Nanobody design against a DUF1653 domain protein

A lysine sits in a loop of the target, between a tyrosine and two glycines. Like any lysine, it offers a partner a positive charge, a flexible hydrocarbon stem and a polar backbone. The target is a DUF1653 domain-containing protein from Magnetococcus, and the sequence shown may be one domain of it.

Target: MPPTTVKTGRYRHYKGGTYRVLGMVRHSEDERWMVHYLCEYDNNSAWVRPLHNWLSEPAPGILRFAPLDETMEN

Starting nanobody (VHH): QVQLQESGGGLVQAGGSLRLSCAASGSVSSDAPMGWYRQAPGKQREFVAISVIGRTGYAGSVKGRFTISRDNAKNTVYLQMNSLEPEDTAVYYCNVGWLRYDYWGQGTQVTVSA

All structures and outcomes described here come from computation, and none has been measured. Residues are numbered sequentially along each chain, without an antibody numbering scheme. Each trial makes one substitution in the parent sequence, meaning the best design so far. The first parent is the starting nanobody, which cannot be placed on the target with confidence.

Trial 1. The substitution p.Leu99Gly, in the binder's CDR3, decreases predicted affinity. Glycine removes a hydrophobic side chain and makes the backbone more flexible. Either change could matter, but neither design docks reliably, so no lost contact can be identified. The parent sequence stays as it is.

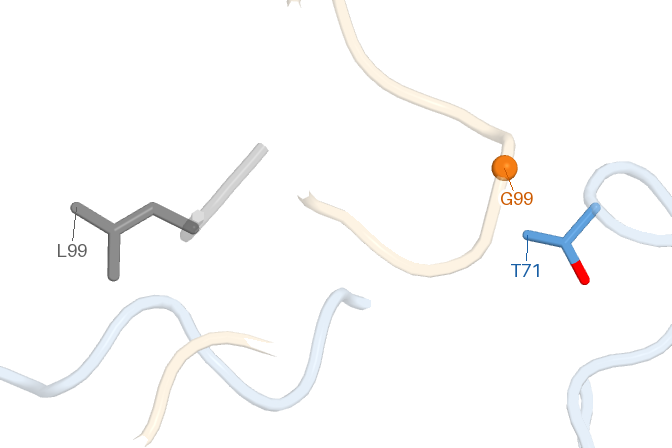
The p.Leu99Gly site near target Thr71, with the old binder laid onto the new pose, the old side chain in gray, the new residue in orange and the target in blue. Dashes in these pictures mark polar contacts in a single prediction; a bond that most other predictions lack is treated as absent in the text.

Trial 2. At the same position, p.Leu99Met is predicted to be harmless. Methionine is long and hydrophobic, which may let it stand in for leucine, although the binding geometry remains uncertain. With nothing gained, leucine is retained.

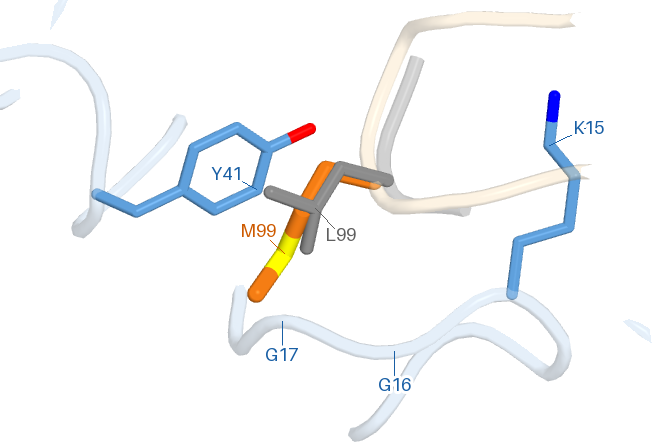
The p.Leu99Met substitution beside target Lys15, Gly16, Gly17 and Tyr41.

Trial 3. With p.Ile50Gly in CDR2, the modelled interaction gets weaker. Removing the whole side chain may take away a useful nonpolar surface, but there is no dependable model of the complex in which to check this. The variant is dropped.

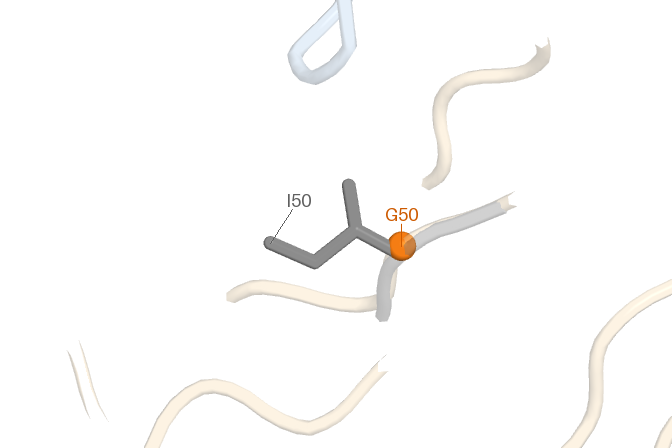
The p.Ile50Gly site, with the old binder laid onto the new pose and no target residue close enough to be drawn.

Trial 4. In CDR1, p.Pro33Gly leaves predicted affinity about the same. This exchanges the most constrained backbone for the most flexible, yet the nanobody still finds no convincing position on the target. Proline remains in the parent sequence.

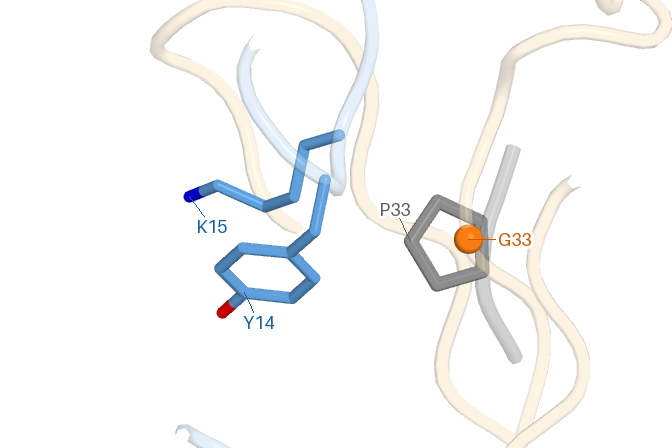
The p.Pro33Gly substitution with target Tyr14 and Lys15.

Trial 5. The CDR2 substitution p.Val52Tyr is predicted to be harmful. A large aromatic ring may be hard to accommodate in place of compact valine, though the uncertain placement of both designs leaves this a guess. Valine is kept.

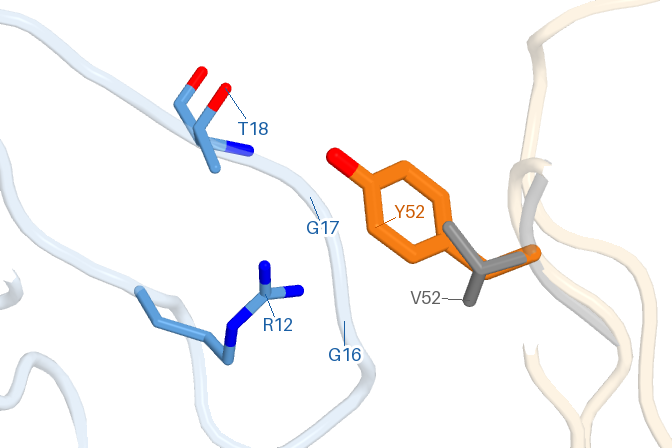
The p.Val52Tyr site near target Arg12, Gly16, Gly17 and Thr18, with the old binder laid onto the new pose.

Trial 6. Back in CDR3, p.Leu99Val lowers predicted affinity and is rejected. There are again no trustworthy contacts to compare. Valine is hydrophobic, but it is shorter than leucine and branches next to the backbone, so hydrophobicity alone appears insufficient here.

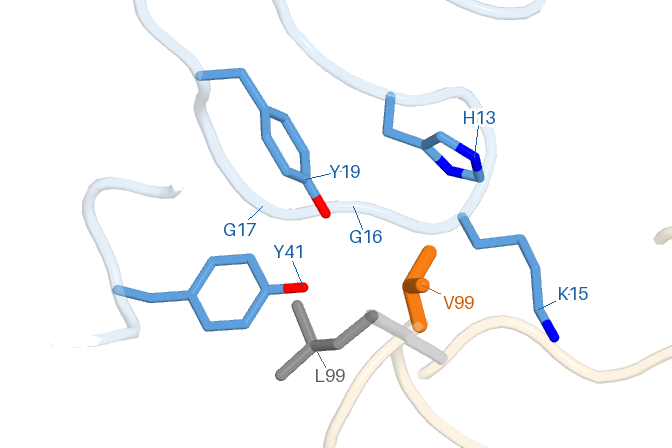
The p.Leu99Val substitution among target His13, Lys15, Gly16, Gly17, Tyr19 and Tyr41.

Trial 7. The modelled interaction gets weaker with p.Leu99Thr, and the parent sequence stands. Threonine resembles valine in shape and adds a hydroxyl group. Since methionine is tolerated while glycine, valine and threonine are not, position 99 may need a long nonpolar side chain. The inference is tentative, because none of these designs is securely placed.

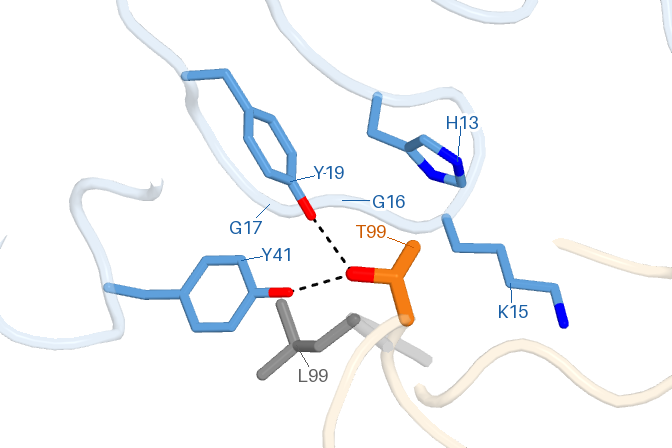
The p.Leu99Thr substitution among target His13, Lys15, Gly16, Gly17, Tyr19 and Tyr41.

Trial 8. In CDR1, p.Pro33Ala increases predicted affinity. The nanobody now takes up a credible pose, in which its Ala33 rests against target Tyr14 and Lys15. A methyl group suits the nonpolar surfaces of a tyrosine ring and a lysine stem. Glycine brought no gain here, so removing proline is apparently not enough, and the small side chain probably contributes. This variant becomes the parent sequence.

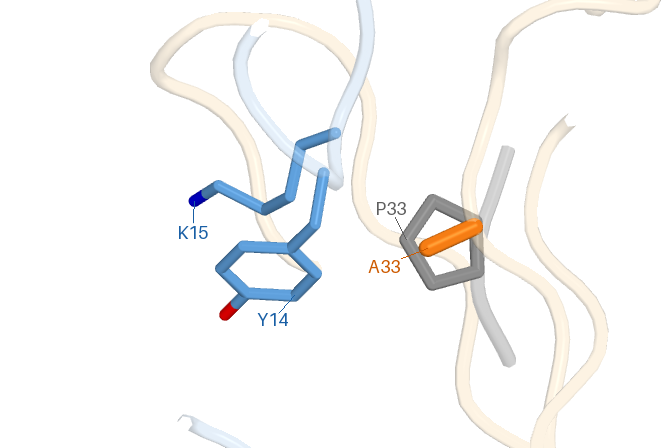
The p.Pro33Ala substitution with target Tyr14 and Lys15.

Trial 9. The substitution p.Ile53Val, in CDR2, is predicted to be harmless. The binder's Ile53 only grazes target Arg12, and the shorter valine has no consistent contact with the target. A hydrogen bond between the backbones of binder Asp31 and target Gly16 also disappears, suggesting that neither contact contributes much. The change is not carried forward.

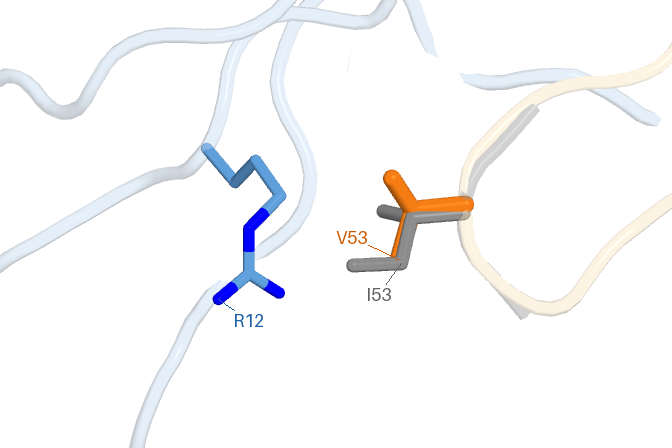
The p.Ile53Val substitution with target Arg12.

Trial 10. With p.Ile53Met, predicted affinity decreases. Like valine, methionine makes no lasting contact, and the bond between binder Asp31 and target Gly16 is lost. This time, however, binder Ala33 also stops packing against target Lys15, and binder Val52 against target Tyr14. These additional losses plausibly explain the difference, and show how a peripheral residue can disturb other parts of an interface. Ile53 stays.

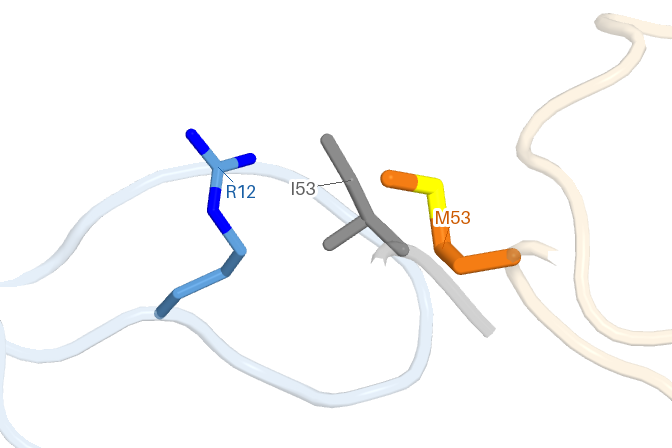
The p.Ile53Met substitution with target Arg12.

Trial 11. The CDR3 substitution p.Arg100Pro is predicted to be very harmful. Binder Arg100 merely brushes target Lys15 and Tyr41, yet with proline the complex no longer has a reliable geometry. Such light contacts hardly explain so large an effect. More likely, proline's ring and its lack of an amide hydrogen distort the loop. The variant is discarded.

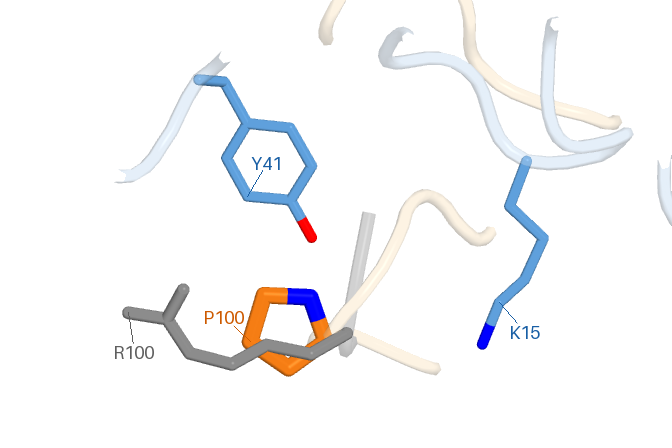
The p.Arg100Pro site near target Lys15 and Tyr41, with the variant laid onto the earlier design's pose.

Trial 12. In CDR2, p.Ile50Leu makes the modelled interaction stronger. Isoleucine at this position packs against target Tyr14 alone, whereas leucine also reaches Pro58, Ala59 and Ile62 in another target loop. The two side chains are isomers, so the gain probably comes from shape: leucine branches farther from the backbone and can span this nonpolar patch. The backbone bond from binder Asp31 to target Gly16 is lost, but Leu50 joins Ala33 in the parent sequence.

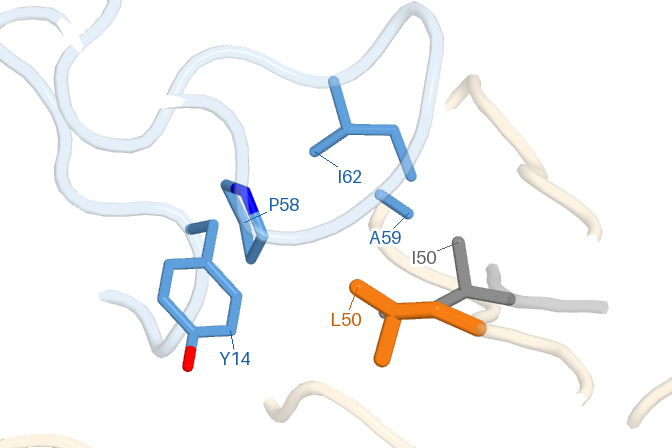
The p.Ile50Leu substitution with target Tyr14, Pro58, Ala59 and Ile62.

Trial 13. Predicted affinity increases with p.Asp31Leu in CDR1. The aspartate makes only glancing contact with target Arg12, Tyr14, Lys15 and Gly16, and forms no salt bridge despite the positive charges nearby. Leucine packs against Arg12, presumably using the hydrocarbon part of the arginine. This seems to outweigh two packing contacts lost elsewhere, binder Trp98 with target Lys15 and binder Leu99 with target Gly16. The parent sequence now carries Leu31, Ala33 and Leu50.

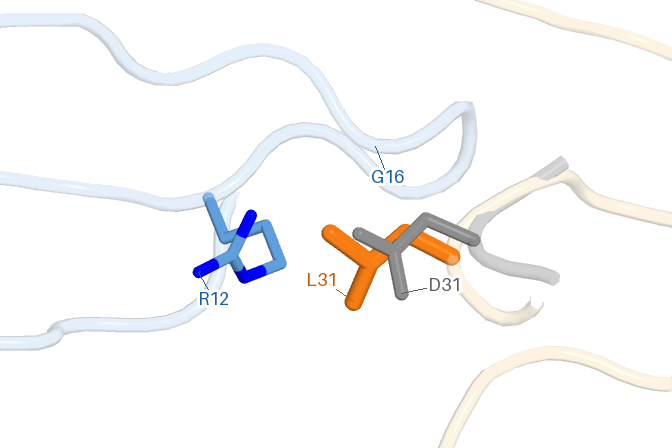
The p.Asp31Leu substitution with target Arg12 and Gly16.

Trial 14. The substitution p.Gly97Glu, in CDR3, is predicted to be harmful. Glycine lies at the edge of contact with target Lys15, while glutamate packs against it and forms a salt bridge. Binder Arg55 also gains a hydrogen bond to the backbone of target Gly61. However, Lys15 loses three existing links to the binder: packing with Ala33, a hydrogen bond from its side chain to the Leu99 backbone, and a salt bridge with Asp102. The new acid appears to compete for a lysine that is already well engaged, and Gly97 is retained.

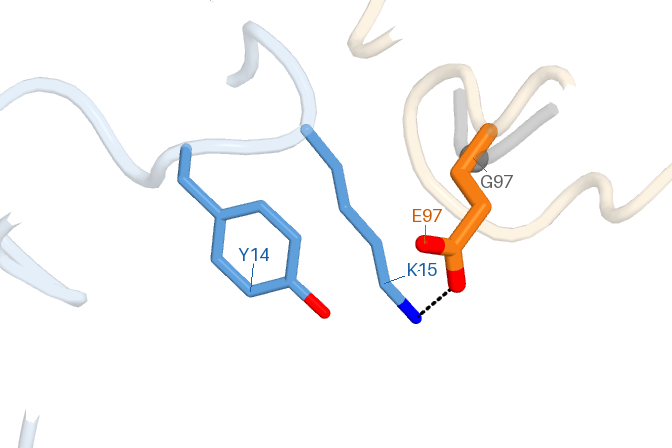
The p.Gly97Glu substitution with target Tyr14 and Lys15.

Trial 15. Further along CDR3, p.Tyr101Arg leaves the modelled interaction essentially unchanged. Both side chains have only marginal contact with target Lys15. The neighbouring binder Arg100 gains packing and a hydrogen bond with target Tyr41, while the bond between the binder's Leu99 backbone and the Lys15 side chain is lost. These changes may roughly cancel, and the parent sequence keeps its tyrosine.

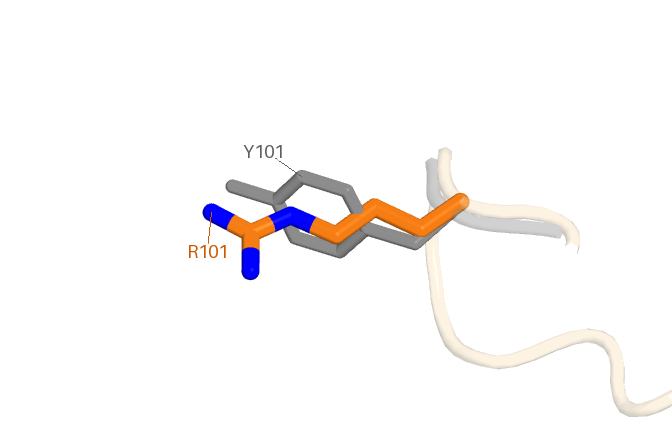
The p.Tyr101Arg site, with no target residue close enough to be drawn.

Trial 16. In CDR2, p.Ile53Thr is predicted to be harmless. Threonine gives up isoleucine's faint contact with target Arg12, and binder Arg55 gains a hydrogen bond to the target Gly61 backbone. Isoleucine, valine and threonine all branch at the beta carbon and methionine does not, so position 53 may matter mainly for the shape of the loop. The substitution is not adopted.

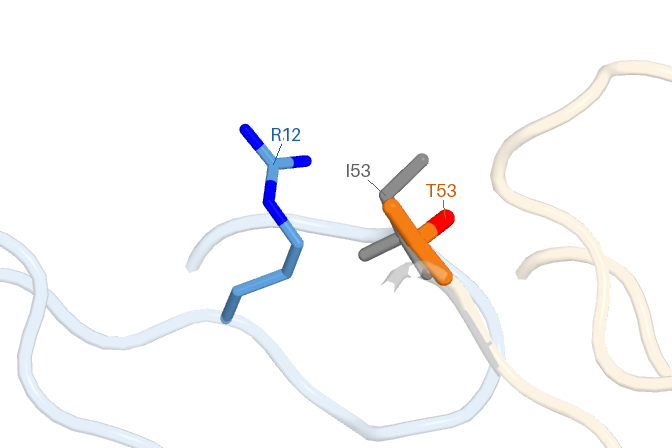
The p.Ile53Thr substitution with target Arg12.

Trial 17. With p.Trp98Arg in CDR3, the modelled interaction gets weaker. Tryptophan lies against target Gly16, where the absence of a side chain lets a flat ring approach the backbone. Arginine replaces that packing with a hydrogen bond to the backbone of target Lys15, and the binder's Leu99 backbone loses its bond to the Lys15 side chain. The new polar contact is apparently poor compensation, and added positive charge near the lysine may also be unfavorable. Trp98 is kept.

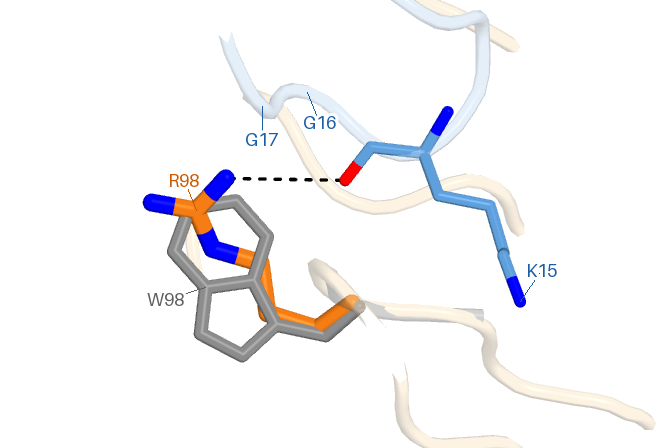
The p.Trp98Arg substitution with target Lys15, Gly16 and Gly17.

Trial 18. In CDR1, p.Ala33Gly decreases predicted affinity. Without its methyl group, the residue goes from packing against target Tyr14 and Lys15 to scarcely reaching them. The binder's Leu99 backbone again loses its bond to the Lys15 side chain, and a new bond from binder Arg55 to the target Gly61 backbone does not make up the deficit. This supports the idea that alanine fills a small space, so it remains in the parent sequence.

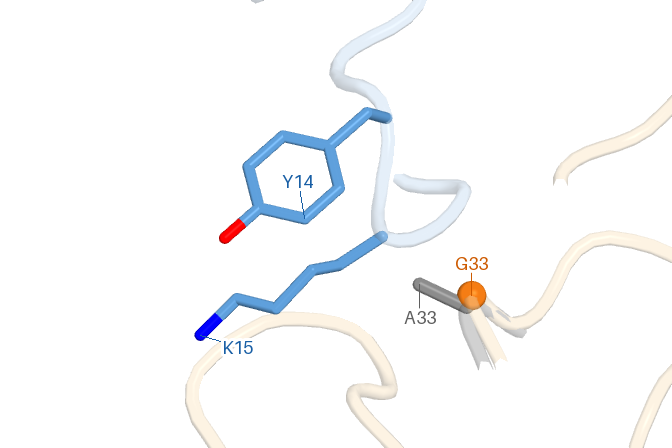
The p.Ala33Gly substitution with target Tyr14 and Lys15.

Trial 19. The CDR3 substitution p.Leu99Gly, now made in the current parent sequence, sharply decreases predicted affinity. Binder Leu99 packs against target Tyr41, and its backbone forms hydrogen bonds with both the backbone and the side chain of target Lys15. Glycine keeps only the bond between backbones. Binder Leu31 also loses its packing on target Arg12, while the backbone of binder Arg100 gains a bond to Tyr41. Leucine probably both covers the tyrosine and steadies the loop, which would fit the earlier tolerance of methionine and the poor predictions for shorter residues. The variant is rejected.

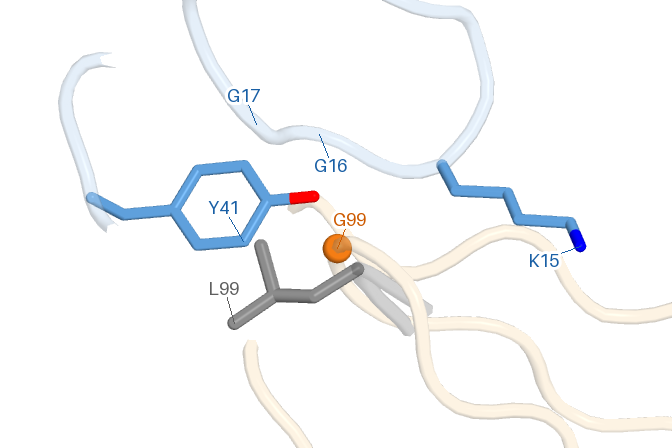
The p.Leu99Gly substitution with target Lys15, Gly16, Gly17 and Tyr41.

The best design overall is the one from trial 13, which combines p.Asp31Leu, p.Pro33Ala and p.Ile50Leu. Its predicted binding is much stronger than that of the starting nanobody, although confidence in the modelled interface is only moderate.

Final design: QVQLQESGGGLVQAGGSLRLSCAASGSVSSLAAMGWYRQAPGKQREFVALSVIGRTGYAGSVKGRFTISRDNAKNTVYLQMNSLEPEDTAVYYCNVGWLRYDYWGQGTQVTVSA

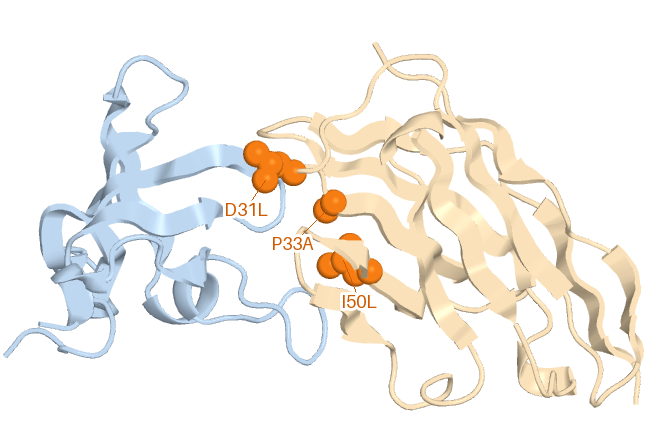
The whole final complex, with the target in pale blue, the binder in pale orange and the side chains that differ from the start as orange spheres.

The predictions favor a binder that surrounds target Tyr14 and Lys15. At binder position 33, the small methyl group of alanine fits against both. CDR3 holds the lysine through hydrogen bonds from the Leu99 backbone and a salt bridge from Asp102. Position 99 also calls for a long hydrophobic side chain to meet target Tyr41, and position 98 for a broad ring to lie over target Gly16.

Nearby, the models favor nonpolar packing. Binder Leu50 links target Tyr14 to Pro58, Ala59 and Ile62. Around it, binder Val52 contacts Tyr14 and Ile62, Arg55 lies against Ile62, and the framework residue Phe47 covers Ala59, although Phe47 and Arg55, like Asp102, are never varied. At binder position 31, leucine against target Arg12 is preferred to aspartate. Positions 53 and 101 offer some latitude.

The predictions argue against glycine at binder positions 33 and 50, short side chains at 99, proline at 100, methionine at 53 and, less certainly, tyrosine at 52. They also disfavor glutamate at 97 and arginine at 98, where a new polar contact with target Lys15 comes at the expense of existing ones. What they favor most is well-shaped hydrophobic packing that leaves the contacts around this lysine intact.